# An antibody Fv against glutaredoxin

Target, glutaredoxin: MDFPPNQGLDQEEVTEQVEETIADNDVVLFMKGTELMPQCGYSRRALGLISEHREDFETVDVLESLDEYRVALNEHSGWETIPQTYVDGEFVGGSDILAELEERGELAETLNSA

Starting Fv, with VH and VL each numbered sequentially: VH: QVQLQQSGGGSVKPGGSLKLSCSASGFSVATSILSWVRQTPEKRLEWVASMGVFDREDYPDTVKGRFTISRDTVKNIVYLQMSSLRSEDTAMYYCVREKSPELYWGQGTTVTVSS VL: DVLLTQTPLSLPVSLGEQASISCRSSQSLEEGNFDNGLEWYLQKPGQSPKLLIYKTSERFSGVPDRFSGSGSGTDFTLKISRVEAEDLGIYYCFQMIFLPLTFGGGTKLEIK

Predicted starting complex, target first:
Amino acid sequence: MDFPPNQGLDQEEVTEQVEETIADNDVVLFMKGTELMPQCGYSRRALGLISEHREDFETVDVLESLDEYRVALNEHSGWETIPQTYVDGEFVGGSDILAELEERGELAETLNSA
Amino acid sequence: QVQLQQSGGGSVKPGGSLKLSCSASGFSVATSILSWVRQTPEKRLEWVASMGVFDREDYPDTVKGRFTISRDTVKNIVYLQMSSLRSEDTAMYYCVREKSPELYWGQGTTVTVSS
Amino acid sequence: DVLLTQTPLSLPVSLGEQASISCRSSQSLEEGNFDNGLEWYLQKPGQSPKLLIYKTSERFSGVPDRFSGSGSGTDFTLKISRVEAEDLGIYYCFQMIFLPLTFGGGTKLEIK
Repeated sequence: MDFPPNQGLDQEEVTEQVEETIADNDVVLFMKGTELMPQCGYSRRALGLISEHREDFETVDVLESLDEYRVALNEHSGWETIPQTYVDGEFVGGSDILAELEERGELAETLNSA
Repeated sequence: QVQLQQSGGGSVKPGGSLKLSCSASGFSVATSILSWVRQTPEKRLEWVASMGVFDREDYPDTVKGRFTISRDTVKNIVYLQMSSLRSEDTAMYYCVREKSPELYWGQGTTVTVSS
Repeated sequence: DVLLTQTPLSLPVSLGEQASISCRSSQSLEEGNFDNGLEWYLQKPGQSPKLLIYKTSERFSGVPDRFSGSGSGTDFTLKISRVEAEDLGIYYCFQMIFLPLTFGGGTKLEIK
């Protein structure tokens, strides 16, 4: 029967959350862990890169439903890897693409599209 | 250009304290992931502190409670306050900025703890 | 914490020979396309460590093609096809998959 509401989300719930979060926010980072407690070095790098150019953005910790997030995010980006960054509803990349954009001097413009 | 310039090392007796400084230029310490990594006389590299973008501090058990990372965002400086020092803390200490795909390292500061 | 065990600890070679350095992880580093997050660094005398290889096998900008990395899971290898004098120093493997970030114990590449 019913379990405490703080257990992991099923696939349908995650798919809906991903769609809503991407649609409702200018910049979203799906990551392992939270912005205060990242759990993966690549997620921490992506967080750091975005934070250098934006004061505010949405973060989503995928760990409690990792398999479900991989499936849902793959429907949007074609990739199951974490982290993933979305800007104005469009997939930008993981930490390596963010780093490449930063090296080219393009990350600030990408993250602050108007 | 990005630079990390370190100071504040030296020799102390066991039980003593030191504060290491790392002056950054070319980027803001307020919005960066910053760490301290030490290299022992045996040339092992050990992470000893990190500070995330939102002031989250992390330490390994070997130094927890004795070492404190902090930053001054006005002066653009990262610090490592070390207390209750032991001979095992003798090492070259590096401040490190995480910037994908690599780590950017300061020049290193020697800390010697001996009787 | 993830333990990285490098072998050998000291590797004497003659110039022009191939060198091979092993790194073994206490936990699998495979997880998606970023899960082989093993990196290799070289520390030359008097310098800080410099990145050679990331993502297990990708050479960092400016690194000669005589350096190659390979491996998966828990077993990783750095090869130098023809050792040159500028390659001497201490090599470290390094992992980013798990926090805290951890380094291997180092392998000193030196002249035989």

All structures and binding effects described here are predicted by computer rather than measured in a laboratory.

## The VL loops

Q: What does VL G37E, in CDR-L1, do to the starting design?

A: It gives a predicted loss. VL G37 only grazes target Y42, and the mutant cannot be placed reliably on the target. Glutamate adds bulk and charge where there was no side chain, so crowding or backbone strain may be responsible.

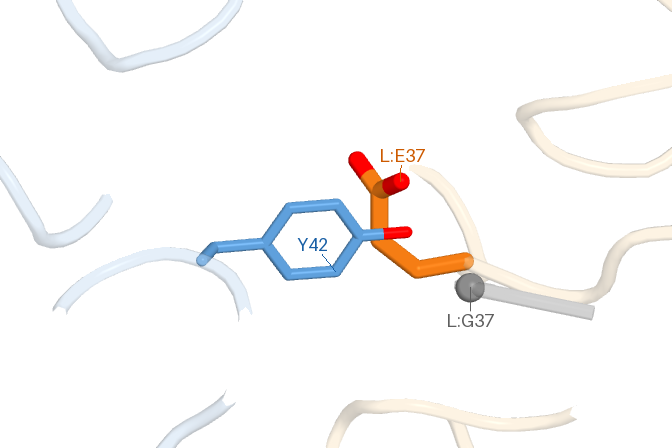
VL G37E overlaid on the parent pose beside target Y42, with the old side chain gray, the new one orange and target residues blue, as in all close-ups. Each close-up shows one of several predicted models, with close polar atoms joined by dashes; the text counts only contacts that most of the models share.

Q: How do VL G32E and VL L99D fare together?

A: The pair is a predicted loss. In the parent sequence, VL G32 in CDR-L1 brushes target T81, while VL L99 in CDR-L3 rests against target Q39 and C40. No dependable pose emerges. Aspartate may be a poor replacement for leucine's nonpolar surface, but either substitution could be the cause.

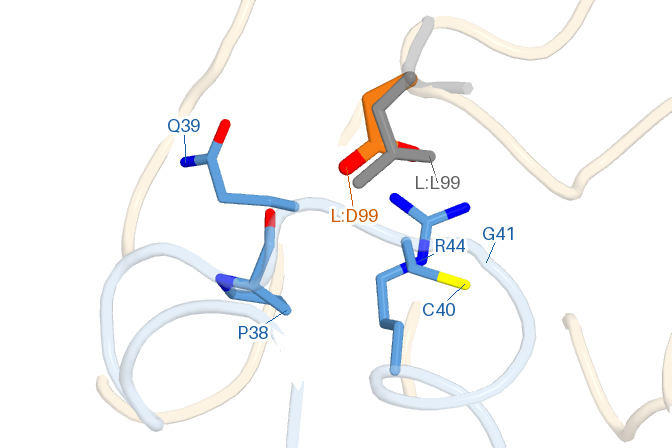
VL L99D overlaid on the parent pose, with target P38 to G41 and R44.

Q: What follows from VL E39K, at the end of CDR-L1?

A: A loss is predicted. VL E39 forms a salt bridge with target R45. The mutant's placement is uncertain, but lysine would put a positive charge near that arginine, probably turning attraction into repulsion.

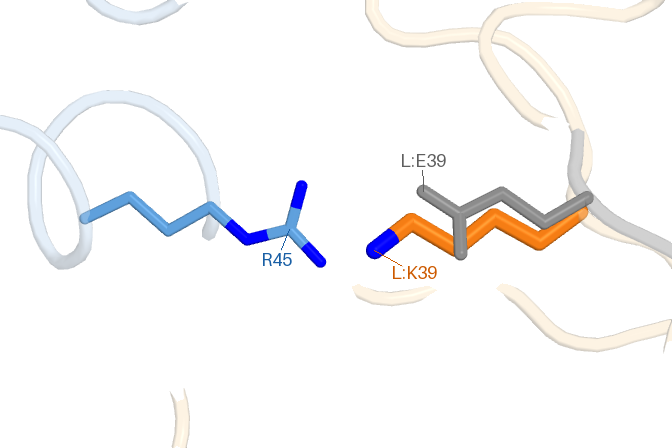
VL E39K overlaid on the parent pose, with target R45.

## Around target R44 and R45

Q: What is the effect of VH S100Y, in CDR-H3?

A: The result is a predicted loss. VH S100 lies against target R45, and with tyrosine the complex has no trustworthy arrangement. The ring may need more room than this spot offers.

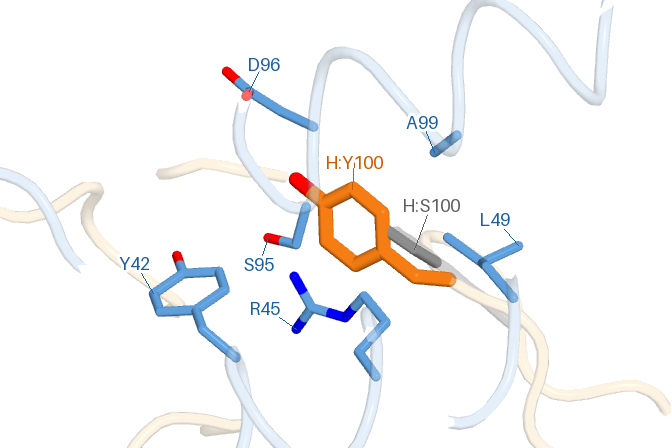
VH S100Y with target Y42, R45, L49, S95, D96 and A99.

Q: What happens when VH R56D, in CDR-H2, is combined with VL E39N?

A: Together they bring a predicted loss. VH R56 leans on target L36 and M37, and the mutant's contacts cannot be established. Asparagine, like lysine before it, cannot keep the salt bridge from VL 39 to target R45. That could account for the result, though the VH substitution may contribute.

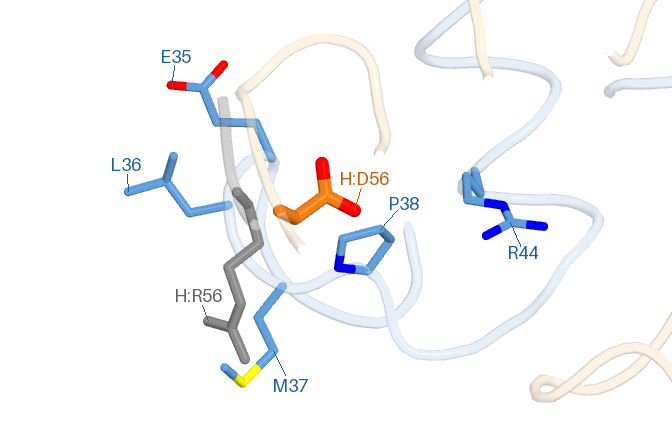
VH R56D with target E35 to P38 and R44.

Q: How does VH E98G, in CDR-H3, compare with the parent sequence?

A: It comes out as a predicted loss. VH E98 pairs with the positive charge of target R44. Glycine removes the acid and may loosen the loop, either of which could explain why no clear binding mode is found.

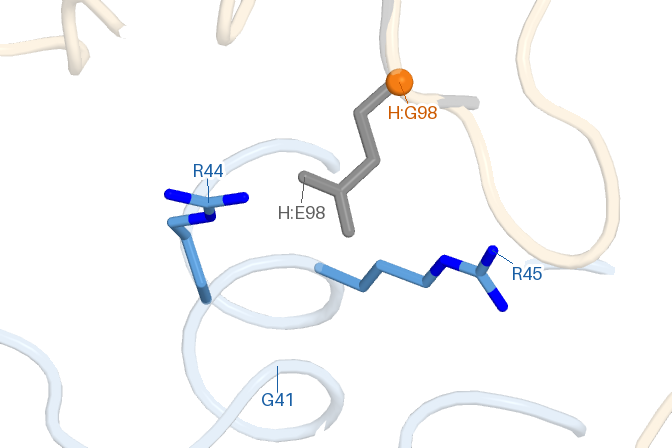
VH E98G overlaid on the parent pose, with target G41, R44 and R45.

## CDR-L1, CDR-L3 and CDR-H3

Q: What comes of VL N33Y with VL L99Q?

A: This mutant shows a predicted loss. VL N33 in CDR-L1 makes only glancing contact with target W79 and T81, while VL L99 covers target Q39 and C40. The new pose is unresolved, and the effects of a bulkier residue at VL 33 and a more polar one at VL 99 cannot be separated.

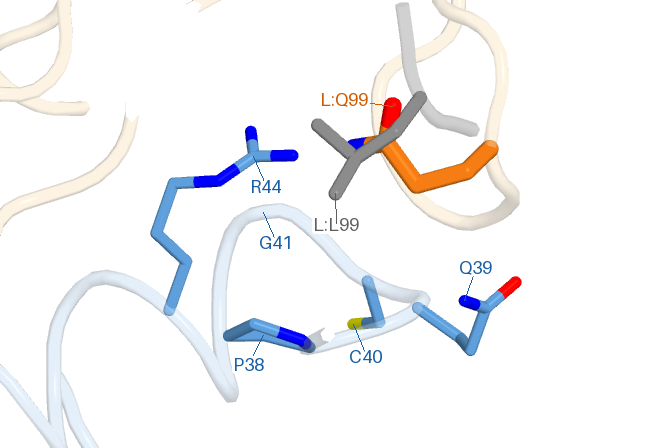
VL L99Q with target P38 to G41 and R44.

Q: What does VH E98L do?

A: Leucine produces a predicted loss, with no reliable pose. It restores the bulk that glycine lacks but cannot form a salt bridge with target R44, suggesting that filling the space is not enough.

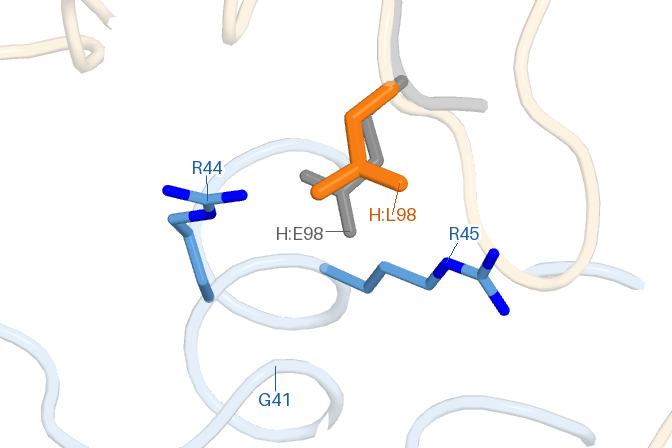
VH E98L overlaid on the parent pose, with target G41, R44 and R45.

Q: And VH E98Y?

A: The prediction is again a loss, and the placement is uncertain. Tyrosine can hydrogen bond, but it is uncharged and cannot replace the ionic link to target R44. All three replacements remove the negative charge, which is the likeliest shared explanation.

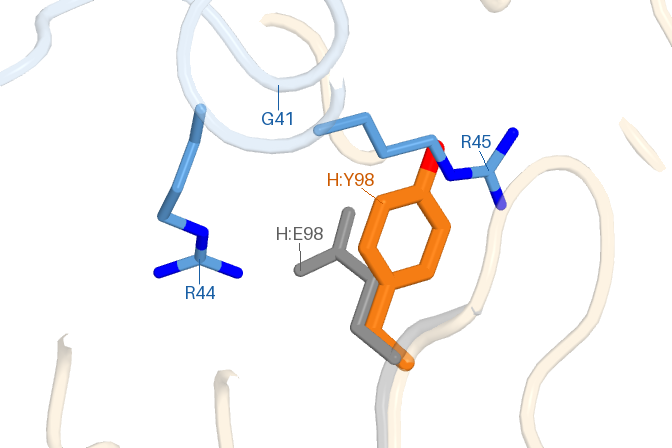
VH E98Y overlaid on the parent pose, with target G41, R44 and R45.

Q: How does VL L99Y fare alone?

A: It registers a predicted loss. Leucine's fit against target Q39 and C40 gives way to an ill-defined complex. Alongside the aspartate and glutamine mutants, both of which carry another substitution, this suggests that the site prefers a medium-sized aliphatic side chain.

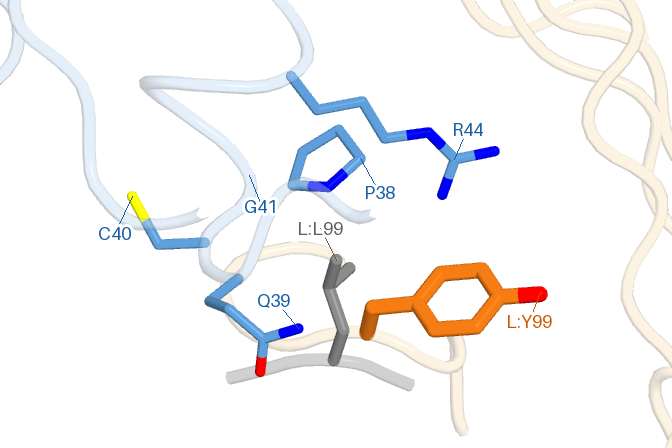
VL L99Y with target P38 to G41 and R44.

## CDR-L1, CDR-H2 and CDR-H3

Q: What is the outcome of VL E31D, in CDR-L1?

A: It yields a large predicted gain and becomes the parent sequence. Aspartate keeps glutamate's salt bridges with target K32 and R70, and its backbone now hydrogen bonds to target T81. Being one carbon shorter, it may draw the loop closer while preserving the charge.

Elsewhere, VL N36, VL L99 and VH R56 gain hydrogen bonds to the backbone of target I82, Q39 and L36, respectively. VH F54 loses its packing on target L36, and VL F34 its packing on target T81. The benefit may therefore come from a resettling of the whole interface.

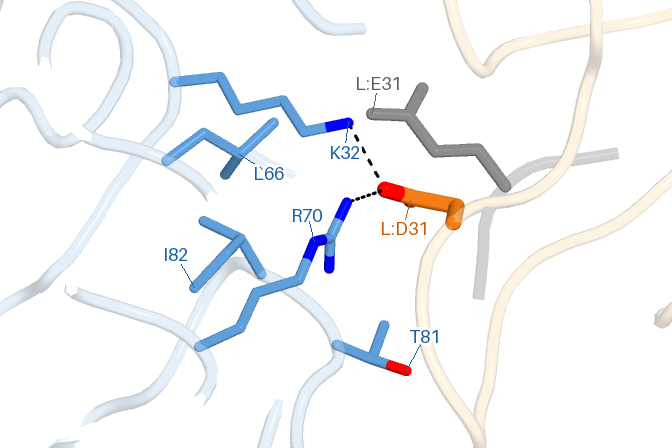
VL E31D with target K32, L66, R70, T81 and I82.

Q: What do VH F54Y, in CDR-H2, and VH P101R, in CDR-H3, do together?

A: They give a predicted gain, and both are carried forward. VH F54 packs only on target E35, whereas tyrosine also reaches target L36 and L47. VH P101 has no consistent partner in the parent sequence, whereas arginine forms salt bridges with target D96 and E103 and lies against target A99 and E100. A long, positive side chain suits this acidic helix.

VH D58 also gains a salt bridge with target R44, and VH S100 trades a hydrogen bond to target R45 for one to target E103. Neither substitution is tested alone, so the credit stays with the pair.

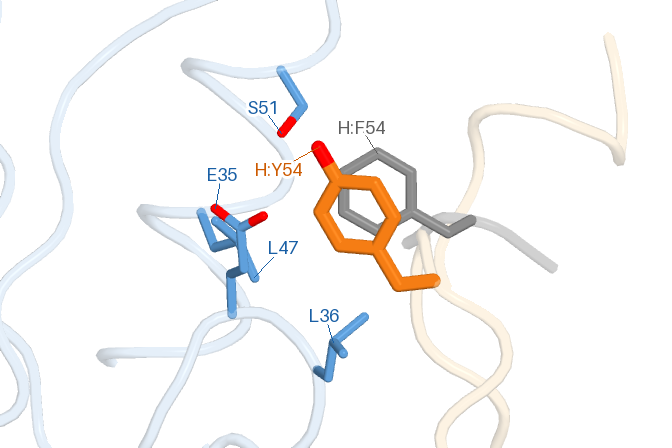
VH F54Y with target E35, L36, L47 and S51.

Q: What does VH R56S change in CDR-H2?

A: A predicted gain makes this the new parent sequence. The arginine packs on target M37 and P38 and hydrogen bonds to the P38 backbone, while serine merely skims that loop and target R44.

These reduced local contacts do not explain the gain. Removing a bulky positive residue near target R44 may let the loops settle differently: VH V53 now meets target G48, VH Y54 shifts from target L36 to S51, and the VH S100 backbone bonds to target R45. VH E98 loses its bridge to target R44, though it pairs with target R45 in this design.

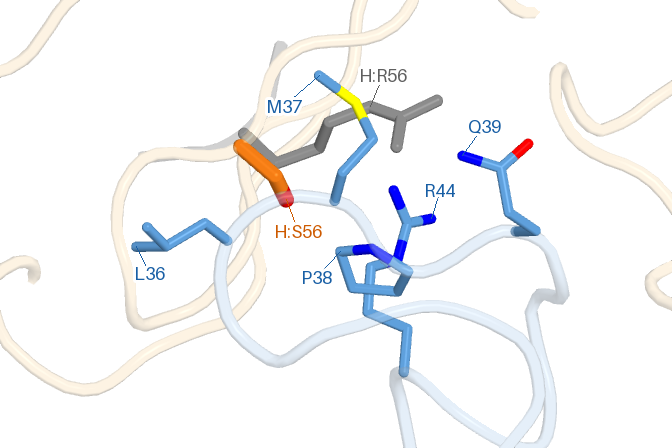
VH R56S with target L36 to Q39 and R44.

Q: How do VL N33F and VL D35N, both in CDR-L1, fare?

A: Predicted binding is essentially unchanged, and the parent sequence stays. Phenylalanine keeps contact with target E80 but gives up asparagine's links to target G78, W79 and T81. Asparagine at VL 35 removes a negative charge near target D96 and hydrogen bonds to target T81, but loses the packing on target W79. Neighboring contacts shift too, and the benefits and costs may cancel.

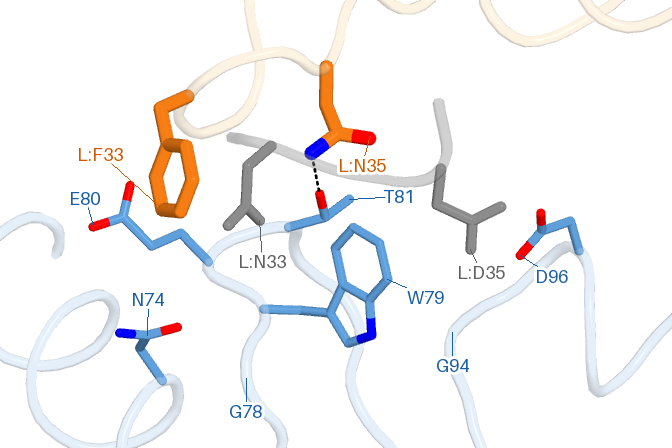
VL N33F and VL D35N with target G78 to T81, G94 and D96.

## The whole interface

The best design carries VL E31D with VH F54Y, R56S and P101R. It has a confidently modelled interface and a large predicted gain over the start.

Final sequence: VH: QVQLQQSGGGSVKPGGSLKLSCSASGFSVATSILSWVRQTPEKRLEWVASMGVYDSEDYPDTVKGRFTISRDTVKNIVYLQMSSLRSEDTAMYYCVREKSRELYWGQGTTVTVSS VL: DVLLTQTPLSLPVSLGEQASISCRSSQSLEDGNFDNGLEWYLQKPGQSPKLLIYKTSERFSGVPDRFSGSGSGTDFTLKISRVEAEDLGIYYCFQMIFLPLTFGGGTKLEIK

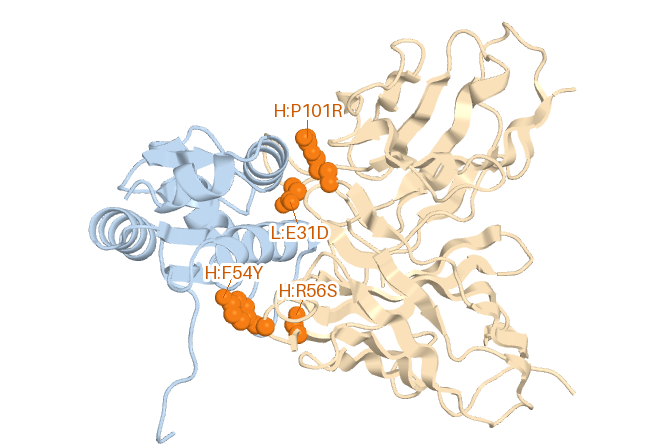
The final complex, with the target pale blue, the binder pale orange and side chains that differ from the start as orange spheres.

The predictions favor acids facing the target's basic residues: VL D31 at target K32 and R70, and VH D58 and E98 at target R44 and R45. They also favor keeping VL E39, which ends up hydrogen bonded to target Y42. On the acidic helix, target D96, E102 and E103 are met by positive side chains from VL K55, VH K99 and VH R101.

Between these charges, the models favor CDR-L1 hydrogen bonds along target G78 to I82, aliphatic packing from VL M96, I97 and L99 on target Q39 to Y42, and an aromatic VH 54 near target E35 and L47. Small residues suit VL 37, VH 56 and VH 100. The predictions argue against removing the acids at VH 98 and VL 39, putting glutamate at VL 37, or placing tyrosine at VH 100 or VL 99.